Mutations in an antibody Fv against a Vibrio ParE-like toxin

The target was a ParE-like toxin domain-containing protein from Vibrio.

Target sequence: MSIKHKGKVSASVYNRALKALQTVRPRRMKESGFLSIKVNYQYRLLNRGKGWELMTHERYNRYV

Starting Fv, with heavy and light chains each numbered sequentially: VH: EVQLVQSGAEVKKPGSSVKVSCKASGGTFSNVDISWVRQAPGQGLEWMGGIYLSYGGINYAQKFQGRVTITADESTSTAYMELSSLRSEDTAVYYCARGKDSAFPFDIWGQGTLVTVSS VL: NFMLTQPHSVSESPGKTVTISCTRSSGDEPIGPVYWYQQRPGSAPTTVIYRNSNRPSGVPDRFSGSIDSSSNSASLTISGLKTEDEADYYCQSLDPDTDHEVFGGGTKLTVL

This is the structural model for those sequences.
Amino acid sequence: MSIKHKGKVSASVYNRALKALQTVRPRRMKESGFLSIKVNYQYRLLNRGKGWELMTHERYNRYV
Amino acid sequence: EVQLVQSGAEVKKPGSSVKVSCKASGGTFSNVDISWVRQAPGQGLEWMGGIYLSYGGINYAQKFQGRVTITADESTSTAYMELSSLRSEDTAVYYCARGKDSAFPFDIWGQGTLVTVSS
Amino acid sequence: NFMLTQPHSVSESPGKTVTISCTRSSGDEPIGPVYWYQQRPGSAPTTVIYRNSNRPSGVPDRFSGSIDSSSNSASLTISGLKTEDEADYYCQSLDPDTDHEVFGGGTKLTVL
Repeated sequence: MSIKHKGKVSASVYNRALKALQTVRPRRMKESGFLSIKVNYQYRLLNRGKGWELMTHERYNRYV
Repeated sequence: EVQLVQSGAEVKKPGSSVKVSCKASGGTFSNVDISWVRQAPGQGLEWMGGIYLSYGGINYAQKFQGRVTITADESTSTAYMELSSLRSEDTAVYYCARGKDSAFPFDIWGQGTLVTVSS
Repeated sequence: NFMLTQPHSVSESPGKTVTISCTRSSGDEPIGPVYWYQQRPGSAPTTVIYRNSNRPSGVPDRFSGSIDSSSNSASLTISGLKTEDEADYYCQSLDPDTDHEVFGGGTKLTVL
């Protein structure tokens, strides 16, 4: 399973995201229907129907 | 408290280029996103593009693709927008804008830069 | 293409309530988080509503925002209208497919 991301993401954050995909039940967003996983305080995984994307919480807030 | 201060008004001839600067004071450009929005006289707001230092990208509105170049210099906390092949229709006030935090994509605006294109 | 449509103008008397609509153009994608800006003549815009319904500090509670998923639209409502509310109002959202920022065409509010 691969995770798309834009820009530089540390190996630590990327590995945490991979683990979260295996262990955390995705949350369904009420308005958009997108699937979401919290990775840590600063990062989120979002699936808009085209696979999982790792992004900052700030970028995530622009979609949900 | 961050402020965005833009370069002064410019008068340009058709076919030339203009480069507008946008300097942040009271903060840095680290992990910030800067957009450029213009407004022709009596018209609405029009997004031109942005530089997204938060994830290392640049995005241009379709209408301006090929004519606009957006850059930033993090060491001087200054963003730039250059518009080439100017036409009279490009007469407008040009704003830079950034978010204050994750909730506000355009909360901090520069004062605007009037660019007049006339023959 | 992603477009946000607003009425060109609205007017209402002081003390009354006005609602300004913002409708996403055709397409089955839901309207995303919507932001509202007020612009007085000669000034840069300022935020009055962020992420659909939240007010920044300093914005009076007579300003409110909402979305309606069934009509794919957002609304800015200003109650207890004051003459100082006379301004241009813009809705804005992110196009999730292109990551382009999209502004509505703007609505001139006249308080008579």

All structures and effects on binding were computational predictions, and none was measured.

The first design carried serine in place of heavy Ala103, tyrosine in place of heavy Phe104 and arginine in place of light Pro30. It ranked higher than the starting Fv, and all three mutations were kept. Where the proline had only grazed target Glu31 and Ser32, the arginine lay against Glu31 and hydrogen-bonded to the target backbone at Lys30 and Glu31. Heavy Ser103 newly brushed target Glu58 and Asn61, while heavy position 104 still made no lasting contact. No single mutation could be credited.

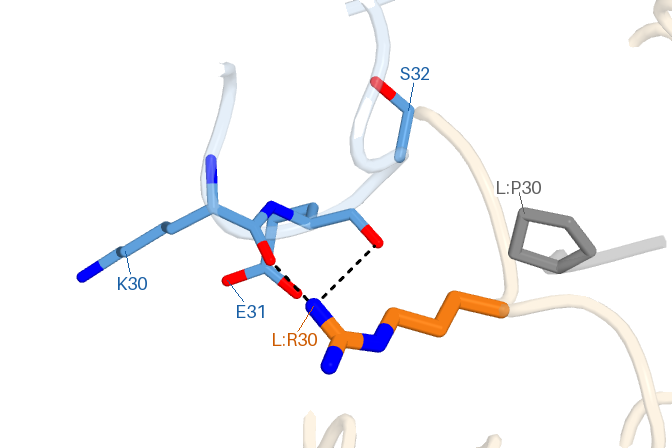
Arginine in place of light Pro30 beside target Lys30, Glu31 and Ser32, with the old side chain gray, the new one orange and target residues blue. The close-ups each come from a single predicted structure, whose polar contacts are dashed; only those that persist from model to model count as bonds in the text.

With glutamate in place of heavy Tyr55 and leucine in place of light Tyr35, the next design scored far below the best design so far and was dropped. The glutamate formed salt bridges with target Lys6 and Arg59, against which the tyrosine had rested. The leucine lost light Tyr35's hydrogen bond and packing with target Arg62, and light Arg30 and Arg51 lost hydrogen bonds to the target backbone. The new charge pairs apparently could not compensate.

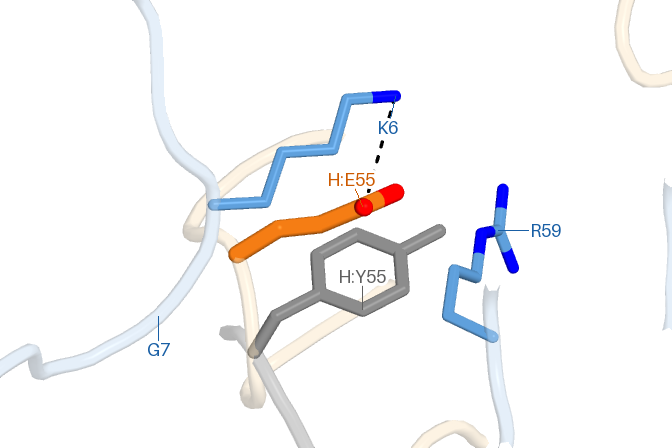
Glutamate in place of heavy Tyr55, with target Lys6, Gly7 and Arg59.

Aspartate in place of heavy Ser102, in CDR-H3, lowered the predicted affinity and was not kept. The serine had sat against target Glu58 and Arg59, whereas the aspartate hardly reached Glu58, possibly because the two carboxylates repelled each other. Light Arg30 also lost its hydrogen bond to target Lys30.

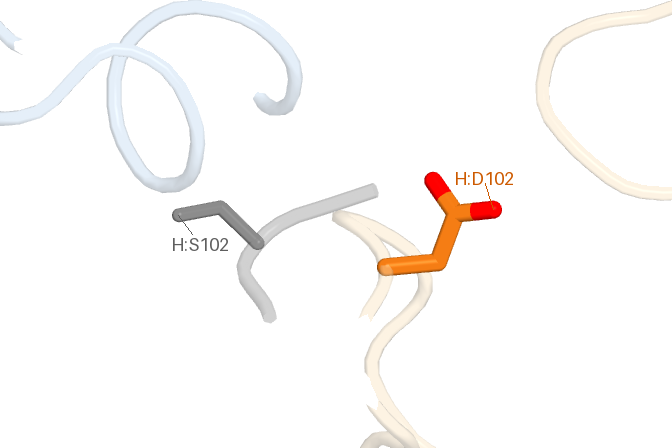
Aspartate in place of heavy Ser102, with the earlier binder overlaid on the new pose.

CDR-L3 then received glutamine in place of light Pro96, lysine in place of light Asp99 and aspartate in place of light Glu101. This design ranked far lower and was discarded. It could not be placed reliably on the target, so only the old contacts offered clues. The proline had lain against target Tyr63 and bonded through its backbone to Arg48. Light Asp99 had paired with target Lys6 and Arg59, and light Glu101 with target Arg62. Reversing one charge and shortening another side chain probably suited this basic surface poorly.

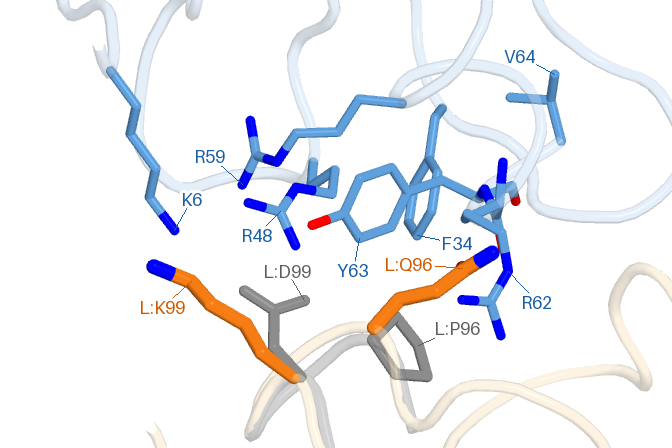
Lysine in place of light Asp99 and glutamine in place of light Pro96, overlaid on the earlier pose, with target Lys6, Phe34, Arg48, Arg59, Arg62, Tyr63 and Val64.

Glycine in place of heavy Ser102 left the ranking about the same, and serine was retained. Contact dwindled to a faint touch on target Glu58, and hydrogen bonds from light Arg30 to target Lys30 and from light Arg51 to target Asn61 disappeared. This suggested that the serine side chain was dispensable, and that aspartate had suffered from its added charge or bulk.

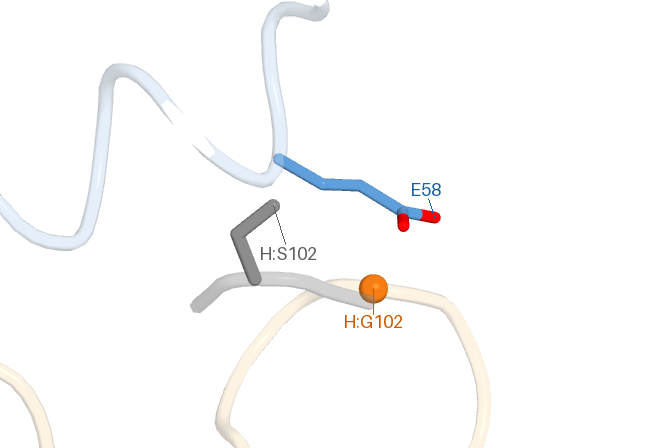
Glycine in place of heavy Ser102 near target Glu58, with the earlier binder overlaid on the new pose.

Lysine in place of light Arg30 scored about level with the best design so far, and arginine stayed. The lysine only skimmed target Glu31 and lacked the arginine's hydrogen bonds to the target backbone, which therefore seemed to matter little.

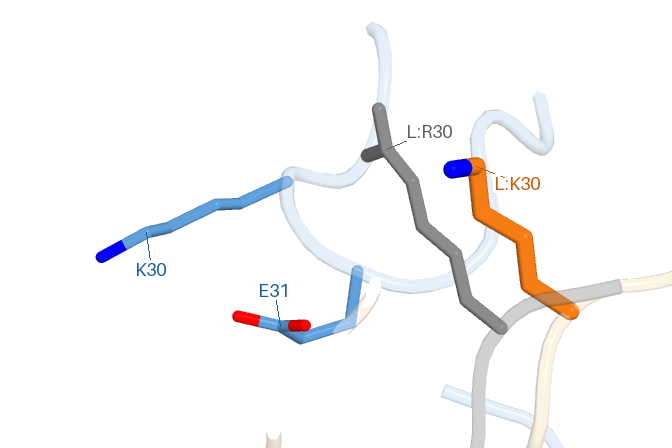
Lysine in place of light Arg30, with target Lys30 and Glu31.

With glutamate in place of light Asp99, predicted affinity was essentially unchanged, and the mutation was not adopted. The longer acid kept the salt bridges to target Lys6 and Arg59 and the hydrogen bond to Tyr63, and added a bridge to Arg48. It also approached target Glu53, whose like charge may have offset the gain.

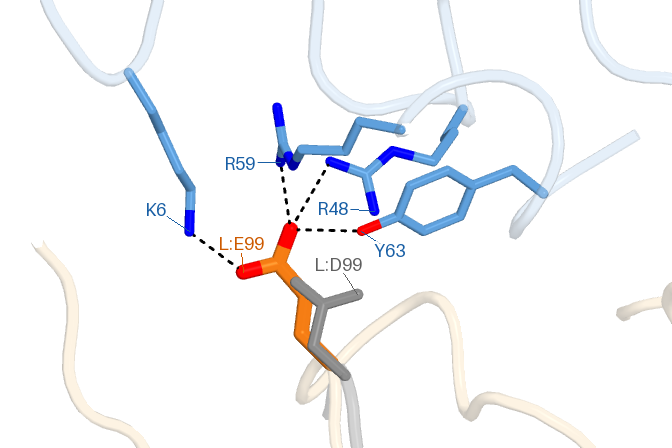
Glutamate in place of light Asp99, with target Lys6, Arg48, Arg59 and Tyr63.

Tyrosine in place of light Pro33 was combined with glutamine in place of light Tyr35, both in CDR-L1. The design scored far below the best design so far and was dropped. No dependable pose emerged. The proline had nestled against target Arg62, Tyr63 and Val64, and light Tyr35 had hydrogen-bonded to target Arg62. A bulky ring may not have fitted the proline's space, although losing Tyr35, common to this and an earlier large drop, could also have been responsible.

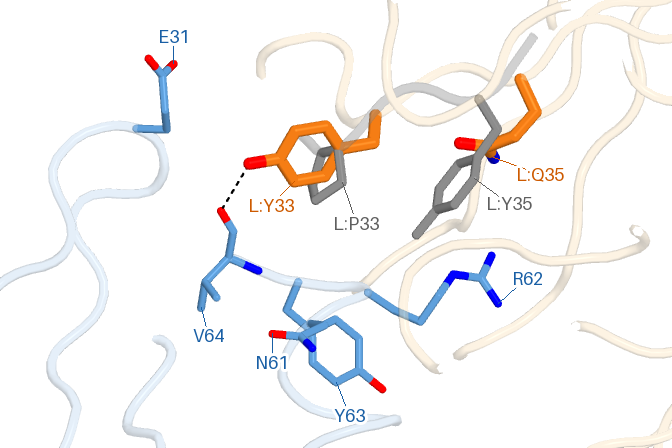
Tyrosine in place of light Pro33 and glutamine in place of light Tyr35, with target Glu31, Asn61, Arg62, Tyr63 and Val64.

Asparagine in place of heavy Asp101, together with histidine in place of light Ile31, raised the predicted affinity, and both were carried forward. The asparagine still lay against target Glu58, but without the aspartate's like charge. The histidine lightly touched target Glu31, Ser32 and Tyr63, where isoleucine had made no stable contact. Light Arg30 and Pro96 settled against target Phe34, while the arginine lost its bonds to the target backbone. Relief of repulsion was a plausible cause, but neither mutation was tested alone.

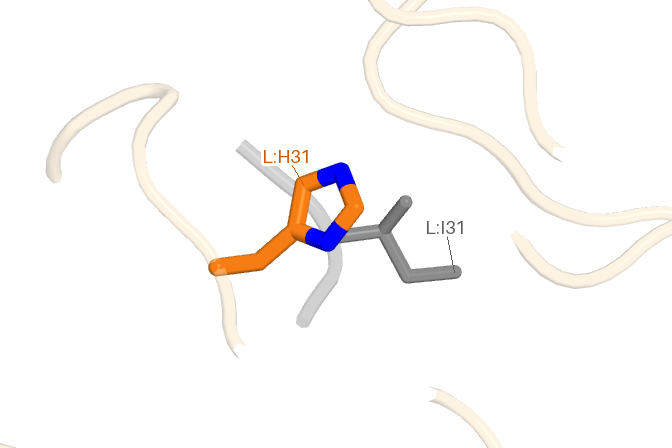
Histidine in place of light Ile31.

A design with glutamine in place of light Glu29 ranked lower and was set aside. Neither residue consistently touched the target, so direct contacts did not explain the result. Elsewhere, heavy Tyr55 and light Tyr35 lost hydrogen bonds to target Gly7 and Arg62, respectively, and heavy Ser103 no longer rested on target Glu58.

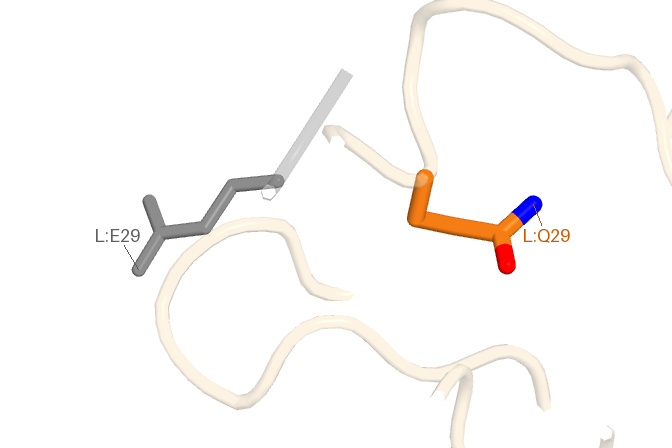
Glutamine in place of light Glu29, with the earlier binder overlaid on the new pose.

Arginine in place of heavy Leu53 was next paired with glutamine in place of light Glu29. Predicted affinity was lower than for the best design so far, and neither was kept. Neither position engaged the target steadily before or after. Light His31 gained a hydrogen bond to the backbone of target Ser32, but the same contacts of heavy Ser103 and light Tyr35 were lost again, suggesting an indirect effect.

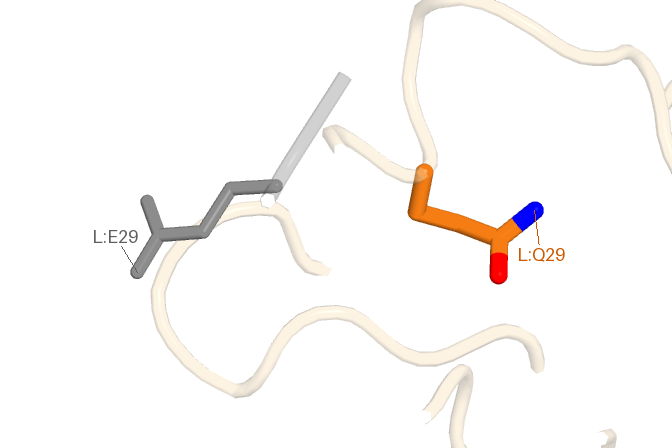
Glutamine in place of light Glu29 in the paired design, with the earlier binder overlaid on the new pose.

Another design had aspartate in place of heavy Asn101, alanine in place of heavy Pro105 and glutamate in place of light Asp99. It scored below the best design so far and was discarded. The restored aspartate lost contact with target Glu58, consistent with repulsion, and the alanine scarcely reached target Arg62, on which the proline had rested. The glutamate kept the existing salt bridges but again neared target Glu53. Because it had been neutral alone in an earlier background, the heavy-chain mutations were the likelier causes.

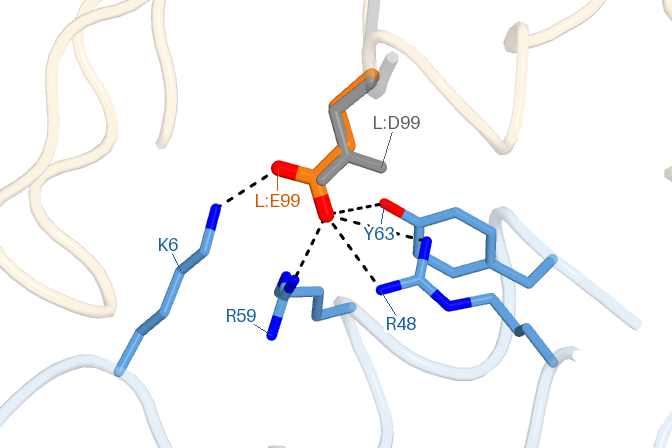
Glutamate in place of light Asp99, with target Lys6, Arg48, Arg59 and Tyr63.

Asparagine in place of light His31 ranked higher and was kept. The histidine's glancing contacts gave way to backbone-to-backbone hydrogen bonds with target Glu31 and Ser32, and light Arg30 gained a bond to the backbone of target Arg48. The smaller polar residue may have let CDR-L1 lie closer along the target loop.

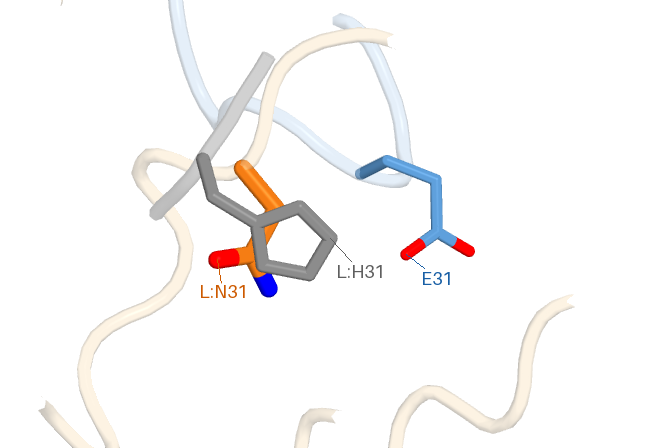
Asparagine in place of light His31, with target Glu31.

With proline in place of heavy Ser103 and leucine in place of light Asn31, predicted affinity was far lower, and both were rejected. Neither new residue held any lasting contact. The serine had lain against target Glu58 and Asn61 and shared a backbone hydrogen bond with Glu58, which proline, rigid and lacking an amide hydrogen, may have been unable to form. The asparagine's backbone bonds to target Glu31 and Ser32 also vanished, so either mutation could have contributed.

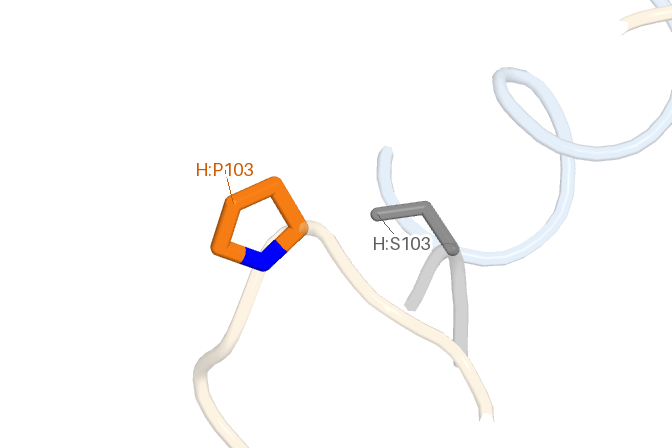
Proline in place of heavy Ser103, with the earlier binder overlaid on the new pose.

Lysine in place of heavy Tyr55 and asparagine in place of light Leu94 gave a design that ranked far lower and was not kept. Its placement on the target was uncertain. The tyrosine had lain against target Lys6 and Arg59, where a lysine would probably be repelled. The leucine had offered target Arg62 and Tyr63 a nonpolar surface that asparagine was unlikely to replace.

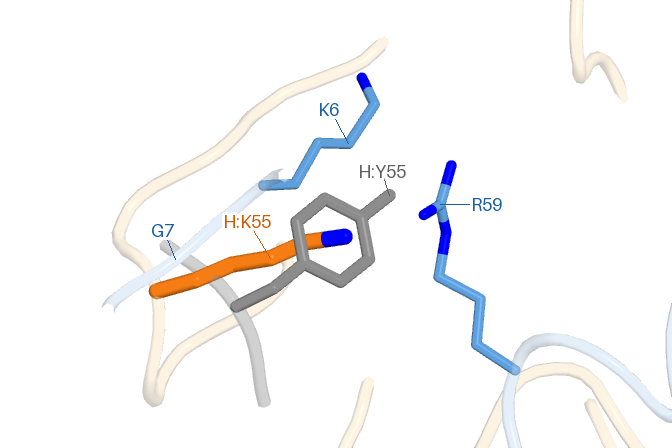
Lysine in place of heavy Tyr55, overlaid on the earlier pose, with target Lys6, Gly7 and Arg59.

The best design overall carried heavy Asn101, Ser103 and Tyr104 and light Arg30 and Asn31. It ranked far higher than the starting Fv, and its interface was predicted with confidence.

Final Fv: VH: EVQLVQSGAEVKKPGSSVKVSCKASGGTFSNVDISWVRQAPGQGLEWMGGIYLSYGGINYAQKFQGRVTITADESTSTAYMELSSLRSEDTAVYYCARGKNSSYPFDIWGQGTLVTVSS VL: NFMLTQPHSVSESPGKTVTISCTRSSGDERNGPVYWYQQRPGSAPTTVIYRNSNRPSGVPDRFSGSIDSSSNSASLTISGLKTEDEADYYCQSLDPDTDHEVFGGGTKLTVL

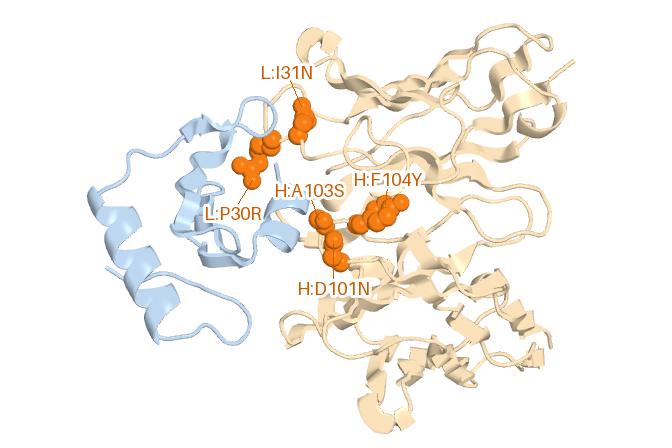
The final complex, with the target pale blue, the binder pale orange and side chains that differ from the start as orange spheres.

Overall, the predictions favored a binder that surrounded target Arg62 and Tyr63 with nonpolar and aromatic side chains, supplied by light Pro33, Tyr35 and Leu94 and heavy Pro105, and kept heavy Tyr55 against target Lys6 and Arg59. They favored acids at light 99 and 101, facing target Arg48, Arg59 and Arg62, but small uncharged residues at heavy 101 to 103, beside target Glu58. Asparagine at light 31, pairing with the backbone of target Glu31 and Ser32, was the only gain traced to one mutation, while light 30 accepted arginine or lysine. The predictions disfavored an acid near target Glu58 and glutamine at light 29. On the evidence of combined mutations only, they also disfavored lysine facing the target's basic residues, proline at heavy 103, and replacing heavy Tyr55 or light Tyr35.